# Mutating a minibinder against an Asticcacaulis N-acetyltransferase

A lone cysteine, set in a loop beside an isoleucine, marked this site on the target, an N-acetyltransferase from Asticcacaulis. The site also took in a short stretch of helix and strands rich in tyrosine.

Target sequence: MATAVIDNTAESRFELSVEGETAYADYHVIGDTLYIDYVYAPDALRGTGAAGKLMQGLVDTVSDRPQKIVPICGYAAAWLKRHRL

Starting minibinder, 74 residues: SREEEKMVQIYIDVFHRMIRQDAPAESIRDFIKSLREFIRELEKKGGSRRGIERLKKAERILKRKYERKLREMQ

Co-folded model of the target and the binder:
């Protein structure tokens, strides 16, 4: 069972849980910029689109904020480019 | 430049977080790729030698950690 993408501010990461497995997008914030440090999905979630769903939820969440997104990790950078963000 | 020094520090901060949190191998591999690209960009632009050396040291440490994690997965 999939849940919504959650901004875990205490751990500075976005999370998506699917059937007991959790994918993460770690970040840090400097000023008005949110830097995406890296994105991880456990092997059980490979091929399920979990990392993409996580990125979409991250972007949706941050779009309500006066923040910019800067991808550090290659996956996030490629994802954002493909989605013209 | 000041913006360049800020970016160097951001990469260094990510490196420290990966070590502190024992990041999974796949994440380390992905970050190493991004780190190498940034280092090459700095070298082409004549960026700070100290900054470049800090980044290269971080890269070497991450490569050893990545290799260790691959062995542990077997």
């Amino acid at each position: 069972m999939a849940t919504a993408v959650i901004d875990n501010t205490a751990e500075s990461r976005f999370e998506l849980s699917v059937e007991g497995e959790t994918a993460y997008a770690d970040y840090h914030v400097i000023g008005d910029t949110l830097y995406i440090d890296y994105v991880y999905a456990p092997d059980a979630l490979r091929g399920t689109g979990a990392a993409g769903k996580l990125m979409q939820g991250l972007v949706d969440t941050v779009s309500d904020r006066p923040q910019k997104i800067v991808p550090i990790c290659g996956y996030a950078a490629a994802w954002l480019k493909r989605h013209r963000l | 430049s000041r913006e360049e020094e800020k970016m160097v520090q951001i990469y260094i901060d990510v490196f420290h977080r990966m070590i502190r949190q024992d990041a999974p191998a796949e994440s380390i591999r992905d970050f190493i790729k991004s780190l190498r690209e940034f280092i090459r960009e700095l070298e082409k632009k004549g960026g700070s030698r100290r900054g470049i050396e800090r980044l290269k040291k971080a890269e070497r440490i991450l490569k050893r950690k990545y290799e260790r994690k691959l062995r542990e997965m077997q």

All structures and binding outcomes here were predicted by computation, and none was measured in an experiment. Each design was made from the incumbent, the best design up to that point, and compared with it. Mutations always refer to the binder.

## 1. D30K

D30K reversed a charge in helix 2. The starting binder could not be placed reliably on the target, so the aspartate had no known partners. The design was predicted to bind worse. Its placement was also uncertain, leaving only a tentative inference that lysine suited this position less well than aspartate.

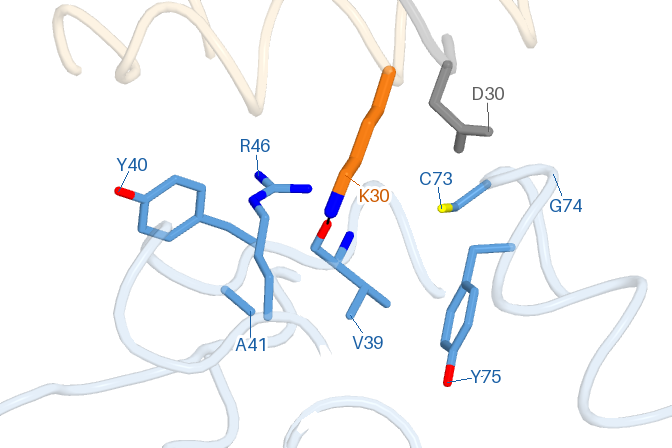
D30K near target V39, Y40, R46, G74 and Y75, with the old side chain in gray, the new one in orange and target residues in blue. Here and below, any dashes link polar atoms that lie close in one sampled model; only those that persist from model to model count as bonds in the text.

## 2. S27I

S27I exchanged a small polar residue in helix 2, its contacts unknown, for a branched hydrophobic one. Predicted binding was about the same. No dependable binding mode emerged, and the serine was kept.

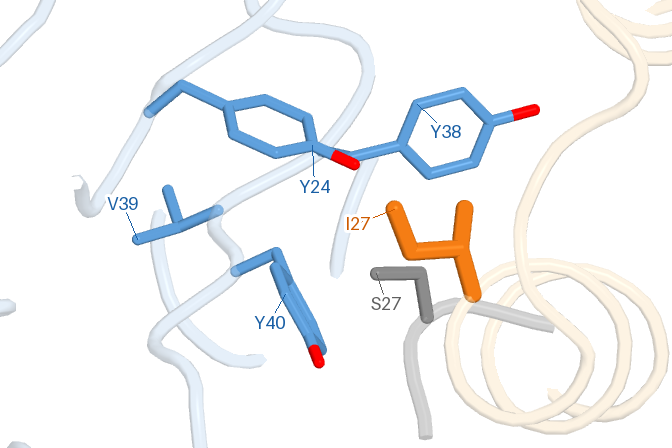
S27I with target Y24, Y38, V39 and Y40.

## 3. A23Y

A23Y put an aromatic ring in the loop between helices 1 and 2, where the alanine had no assignable contacts. The result was a predicted loss. The turn may have had little room for tyrosine, but the complex was too uncertain to show this.

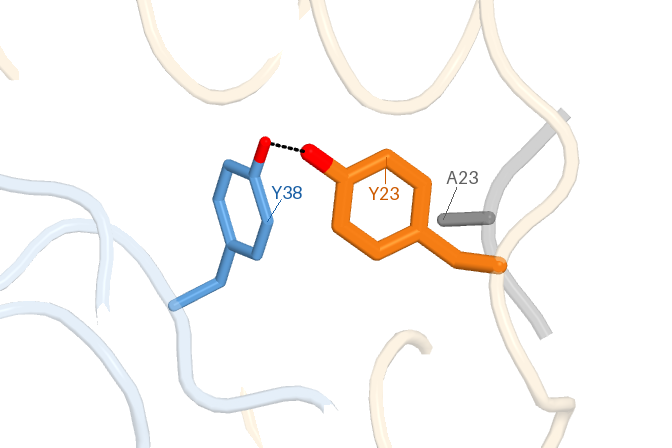
A23Y beside target Y38, with the old binder superimposed on the new pose.

## 4. E26D

E26D shortened an acidic side chain in helix 2 whose partners were undefined. Predicted binding was essentially unchanged, and the mutation was dropped. The new aspartate lay close to the similarly charged target D43, which suggested that trading one acid for another offered little here.

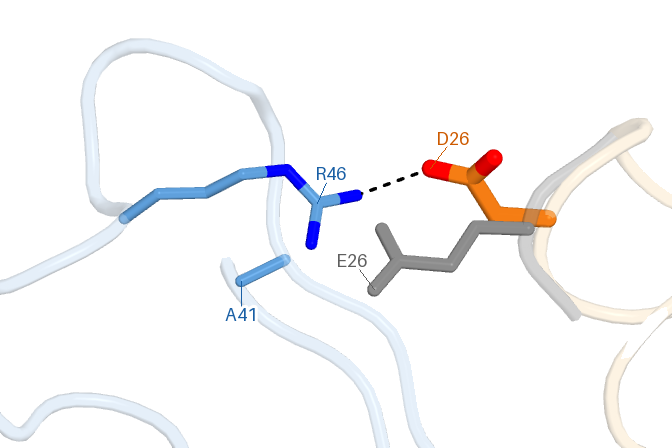
E26D with target A41 and R46.

## 5. M18L

In helix 1, M18L replaced a flexible methionine, also without defined contacts, with branched leucine. This was predicted to impair binding. Both residues are hydrophobic, so shape may have mattered, although no trustworthy interface was available to check.

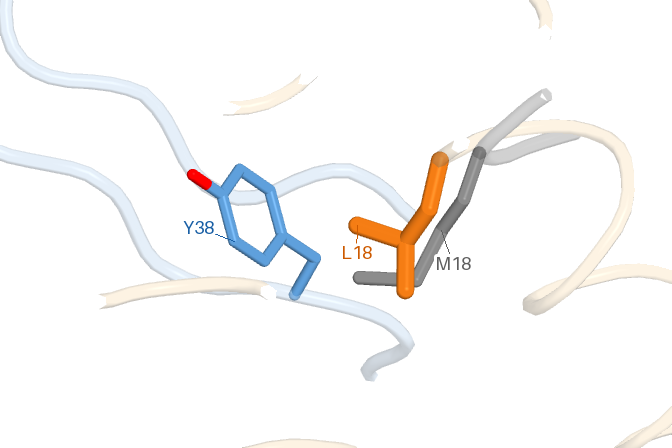
M18L beside target Y38.

## 6. S27K

S27K put a long, positive side chain in place of the helix 2 serine, whose partners remained unknown. The design was predicted to bind worse, and its position on the target stayed unresolved. Since isoleucine had been neutral, lysine's charge or reach was a possible cause.

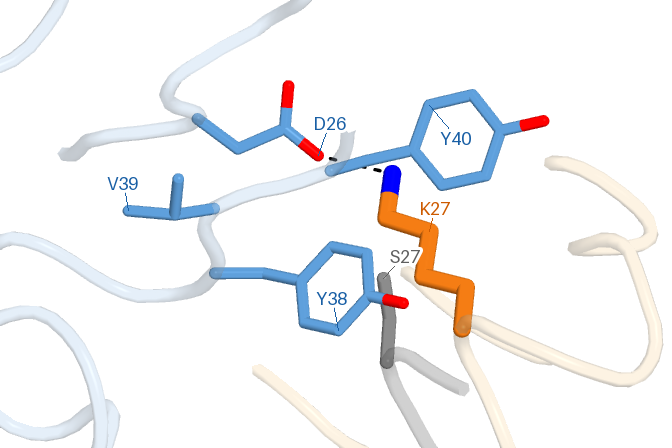
S27K with target D26, Y38, V39 and Y40.

## 7. M7Y

M7Y introduced a tyrosine early in helix 1, where methionine had no established contacts. It made no appreciable difference to predicted binding. The ring did not settle the binder into place and was not retained.

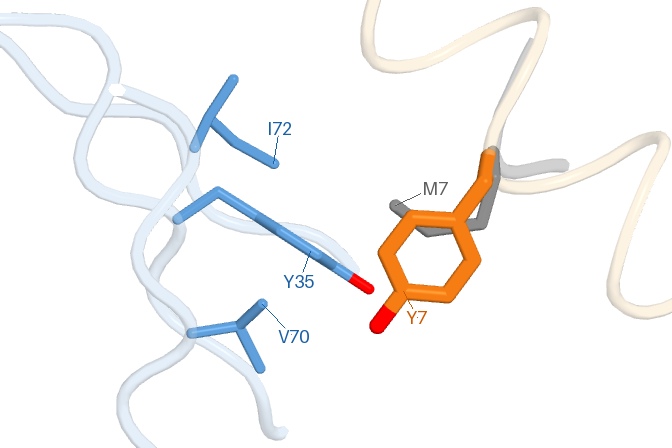
M7Y with target Y35, V70 and I72.

## 8. V14R

V14R swapped a compact helix 1 valine, its neighbours on the target unknown, for arginine. A predicted loss followed. The position may have disfavored bulk or charge, but the uncertain geometry could not separate the two.

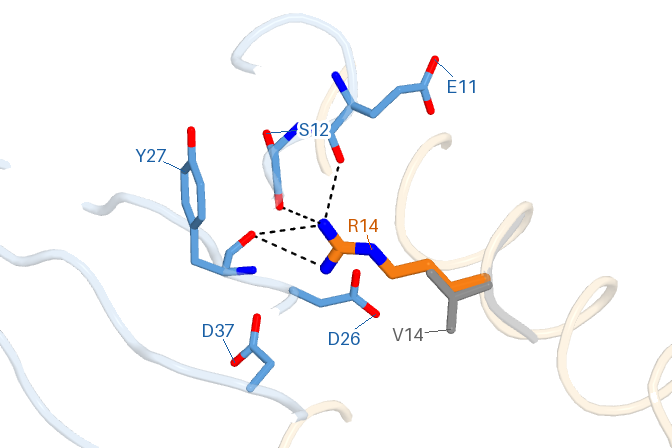
V14R with target E11, S12, D26, Y27 and D37, the old binder overlaid on the new pose.

## 9. E26H

E26H replaced the helix 2 glutamate, still without defined partners, with a largely neutral ring. The mutation was predicted to impair binding. There were no reliable contacts to explain why.

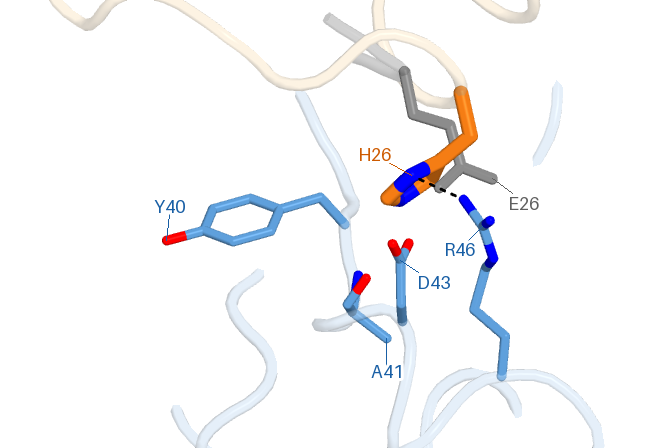
E26H with target Y40, A41, D43 and R46.

## 10. K6R

K6R exchanged one positive residue for another near the start of helix 1, where contacts were undetermined. Predicted binding stayed level, as might be expected of a conservative change. The placement remained doubtful and the lysine stayed.

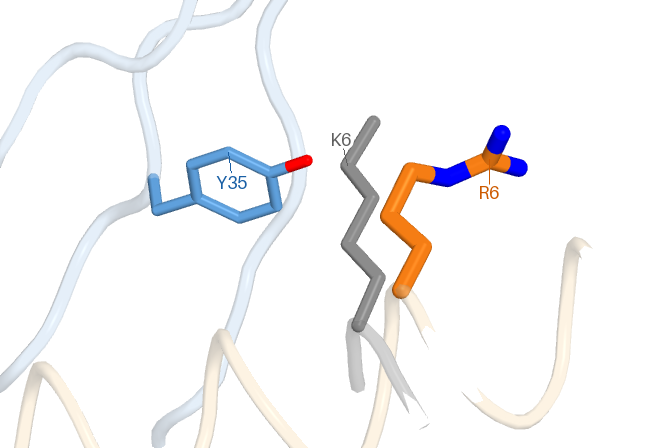
K6R beside target Y35.

## 11. R40S

R40S removed a long, charged side chain with no known partners from the later part of helix 2. There was neither a predicted gain nor a loss. The position may have been too far from the target to matter, and the arginine was kept.

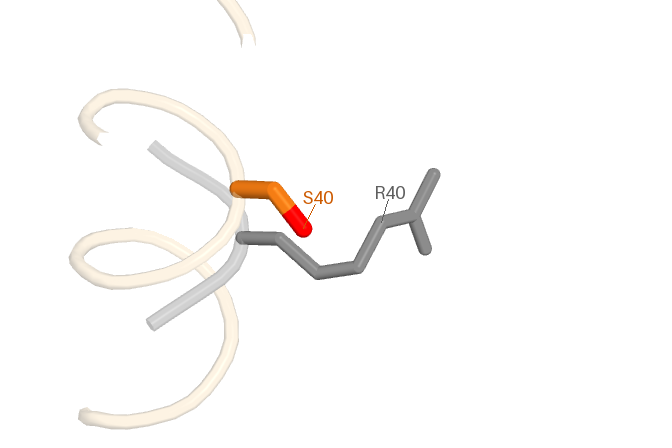
R40S, with no target residue near enough to be drawn.

## 12. D30L

D30L replaced the helix 2 aspartate, whose contacts were still unresolved, with a nonpolar residue of similar shape. The design was predicted to bind worse, leaving the starting sequence as incumbent. No firm interface appeared, but together with D30K the result hinted that the carboxylate itself was useful.

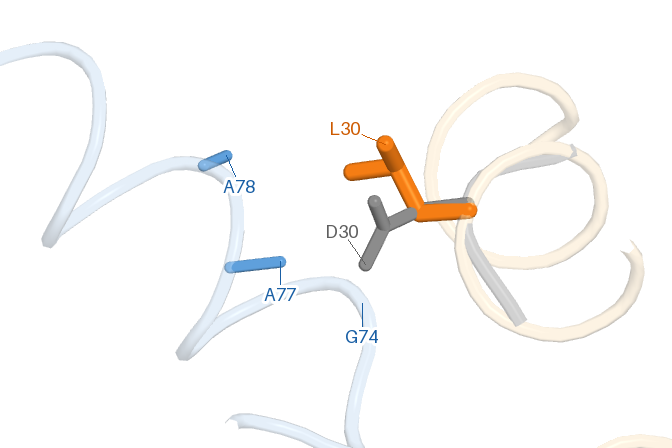
D30L with target G74, A77 and A78, the old binder superimposed on the new pose.

## 13. F31M

F31M traded a rigid helix 2 phenylalanine, with no assignable contacts, for a slimmer, flexible methionine. This brought a predicted gain, and the design became the incumbent.

The binder now had a credible position on the target, with its M31 resting against target I72. Methionine probably adapted to this loop more easily than the ring had, while keeping the surface hydrophobic.

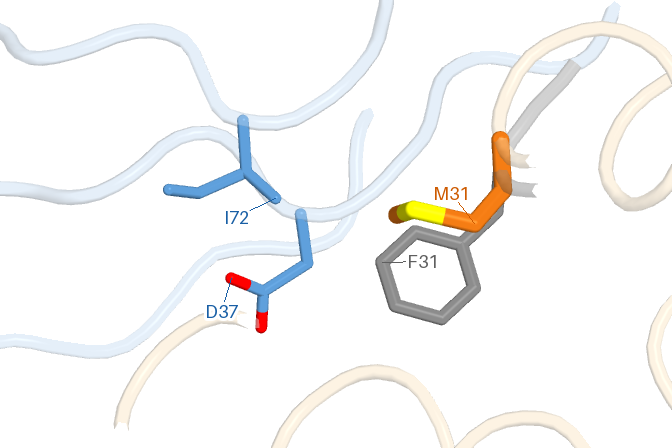
F31M with target D37 and I72.

## 14. S27L

S27L enlarged the helix 2 serine that, in the new incumbent, lay against target Y38. The outcome was a predicted loss, and the binder no longer had a well-defined placement. A close approach to the target strand may have favored a small residue. That would fit the failure of isoleucine and lysine to help the starting design.

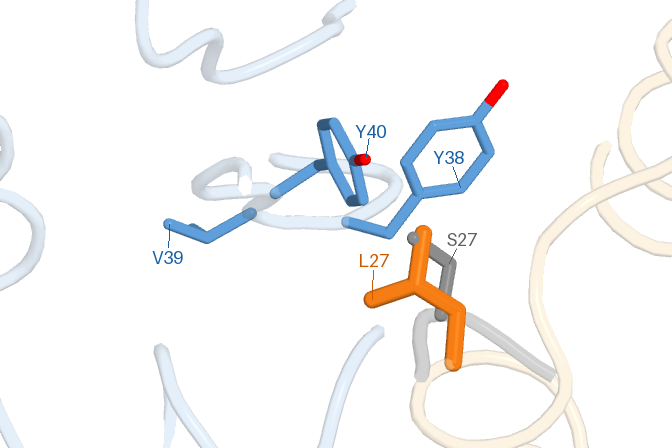
S27L with target Y38, V39 and Y40.

## 15. D30K

D30K was tried again, this time alongside the inherited F31M. Binder D30 touched target G74 and Y75 and formed hydrogen bonds to their backbone. The design was predicted to bind far worse, and its binding mode became uncertain.

Target G74 and Y75 began a helix. Such helix ends typically expose backbone NH groups that suit a carboxylate, and lysine cannot accept hydrogen bonds from them. Neither can leucine, so the same reasoning could cover D30L. The penalty was perhaps larger than in design 1 because there was now an organized interface to lose.

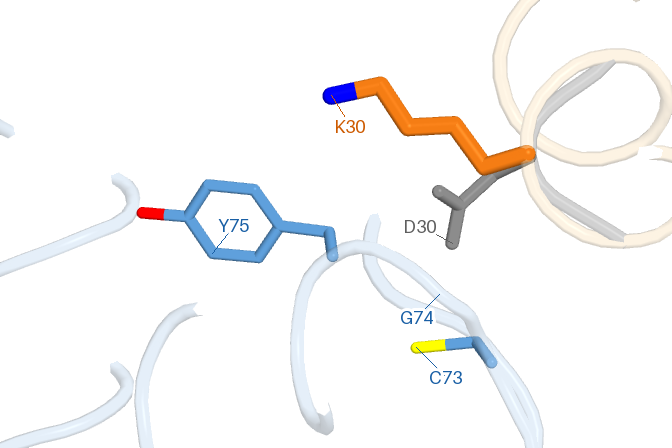
D30K with target C73, G74 and Y75, the variant overlaid on the earlier design's pose.

## 16. I10V/E26Y

I10V/E26Y altered two helices at once. In helix 1, binder I10 contacted target Y35 and I72, while in helix 2, binder E26 sat near the negative charge of target D43. The design was predicted to bind better, and both mutations joined F31M in the incumbent.

Binder V10 kept the isoleucine's partners, and binder Y26 lay against target R46. Elsewhere, binder R17 gained contact with target D26 and a hydrogen bond to the backbone of target E11. Tyrosine plausibly replaced repulsion with a broad surface for the target arginine to rest on. Removing the charge might not have sufficed, given the earlier loss with E26H. Neither mutation was tested alone, so the gain could not be credited to either.

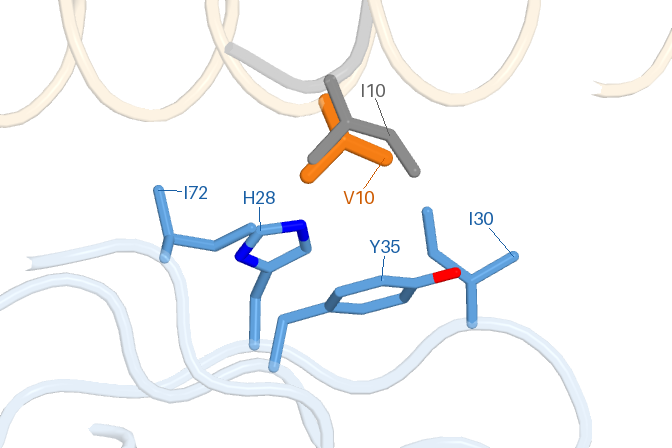
I10V with target H28, I30, Y35 and I72.

## 17. R17K

R17K changed the shape of a positive side chain in helix 1. The arginine touched target D26, formed salt bridges with target D26 and D37, and hydrogen bonded to the backbone of target E11, S12 and Y27. The result was a large predicted gain, and the mutation was carried forward.

Binder K17 preserved the packing, the salt bridges and the bond to target Y27, but gave up the bonds to target E11 and S12. Its compact ammonium group may have fitted between the aspartates better than the broad guanidinium had. The contacts alone did not explain the size of the gain.

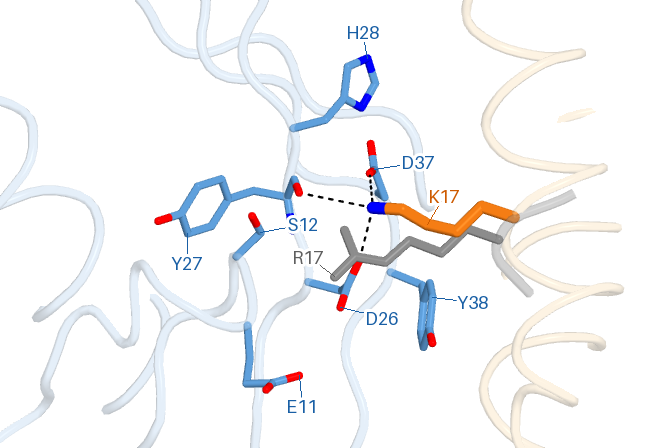
R17K with target E11, S12, D26, Y27 and D37.

## 18. V14I

V14I added a carbon to the helix 1 valine that nestled against target D37 and I72. This was predicted to impair binding, so the valine stayed.

Isoleucine kept those partners and also reached target H28, while binder K17 gained packing against target D37. The added contacts may have reflected crowding beside the salt bridges. A limit on size would also fit the loss with V14R.

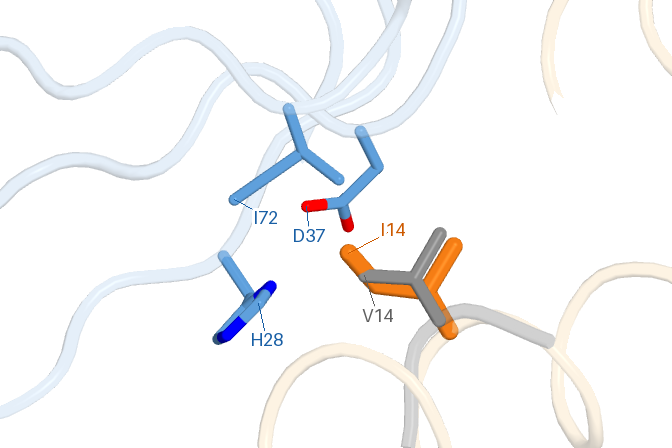
V14I with target H28, D37 and I72.

## The final design and the target's preferences

The best design was I10V/R17K/E26Y/F31M. It was predicted to bind far better than the start, with a confidently modelled interface.

Final sequence: SREEEKMVQVYIDVFHKMIRQDAPAYSIRDMIKSLREFIRELEKKGGSRRGIERLKKAERILKRKYERKLREMQ

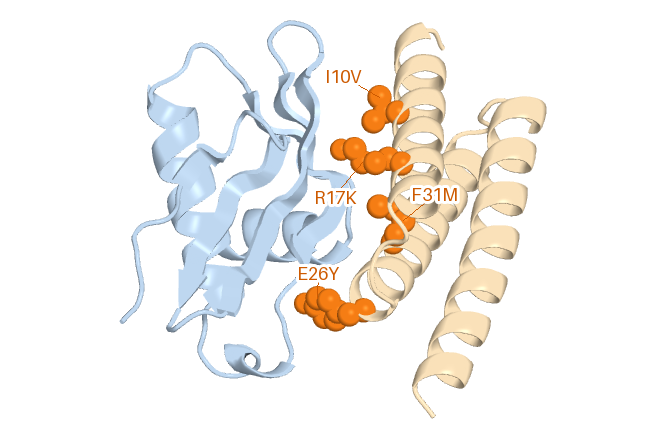
The whole final complex, with the target in pale blue, the binder in pale orange and side chains that differ from the start as orange spheres.

The predictions favored charged anchors on helices 1 and 2. Lysine at binder position 17 paired with target D26 and D37, and aspartate at position 30 met the backbone of target G74 and Y75. Around target I72, they favored modest or flexible hydrophobic residues: valine at binder position 14 and methionine at 31, with valine accommodated at 10. Binder Y11 and S34 also contacted this loop but were never varied.

Target Y38 was surrounded by binder M18, Q21, A23 and S27. The glutamine hydrogen bonded to it, and the serine to the backbone of target V39. No replacement tried at binder positions 18, 23 or 27 helped. Binder Y26 lay against target Y40 and R46, although its predicted benefit was seen only together with I10V.

The predictions argued against removing the carboxylate at binder position 30, enlarging 14, 23 or 27, or using leucine at 18 or histidine at 26. They favored side chains that appeared to fit the available space, even where a larger residue touched more of the target.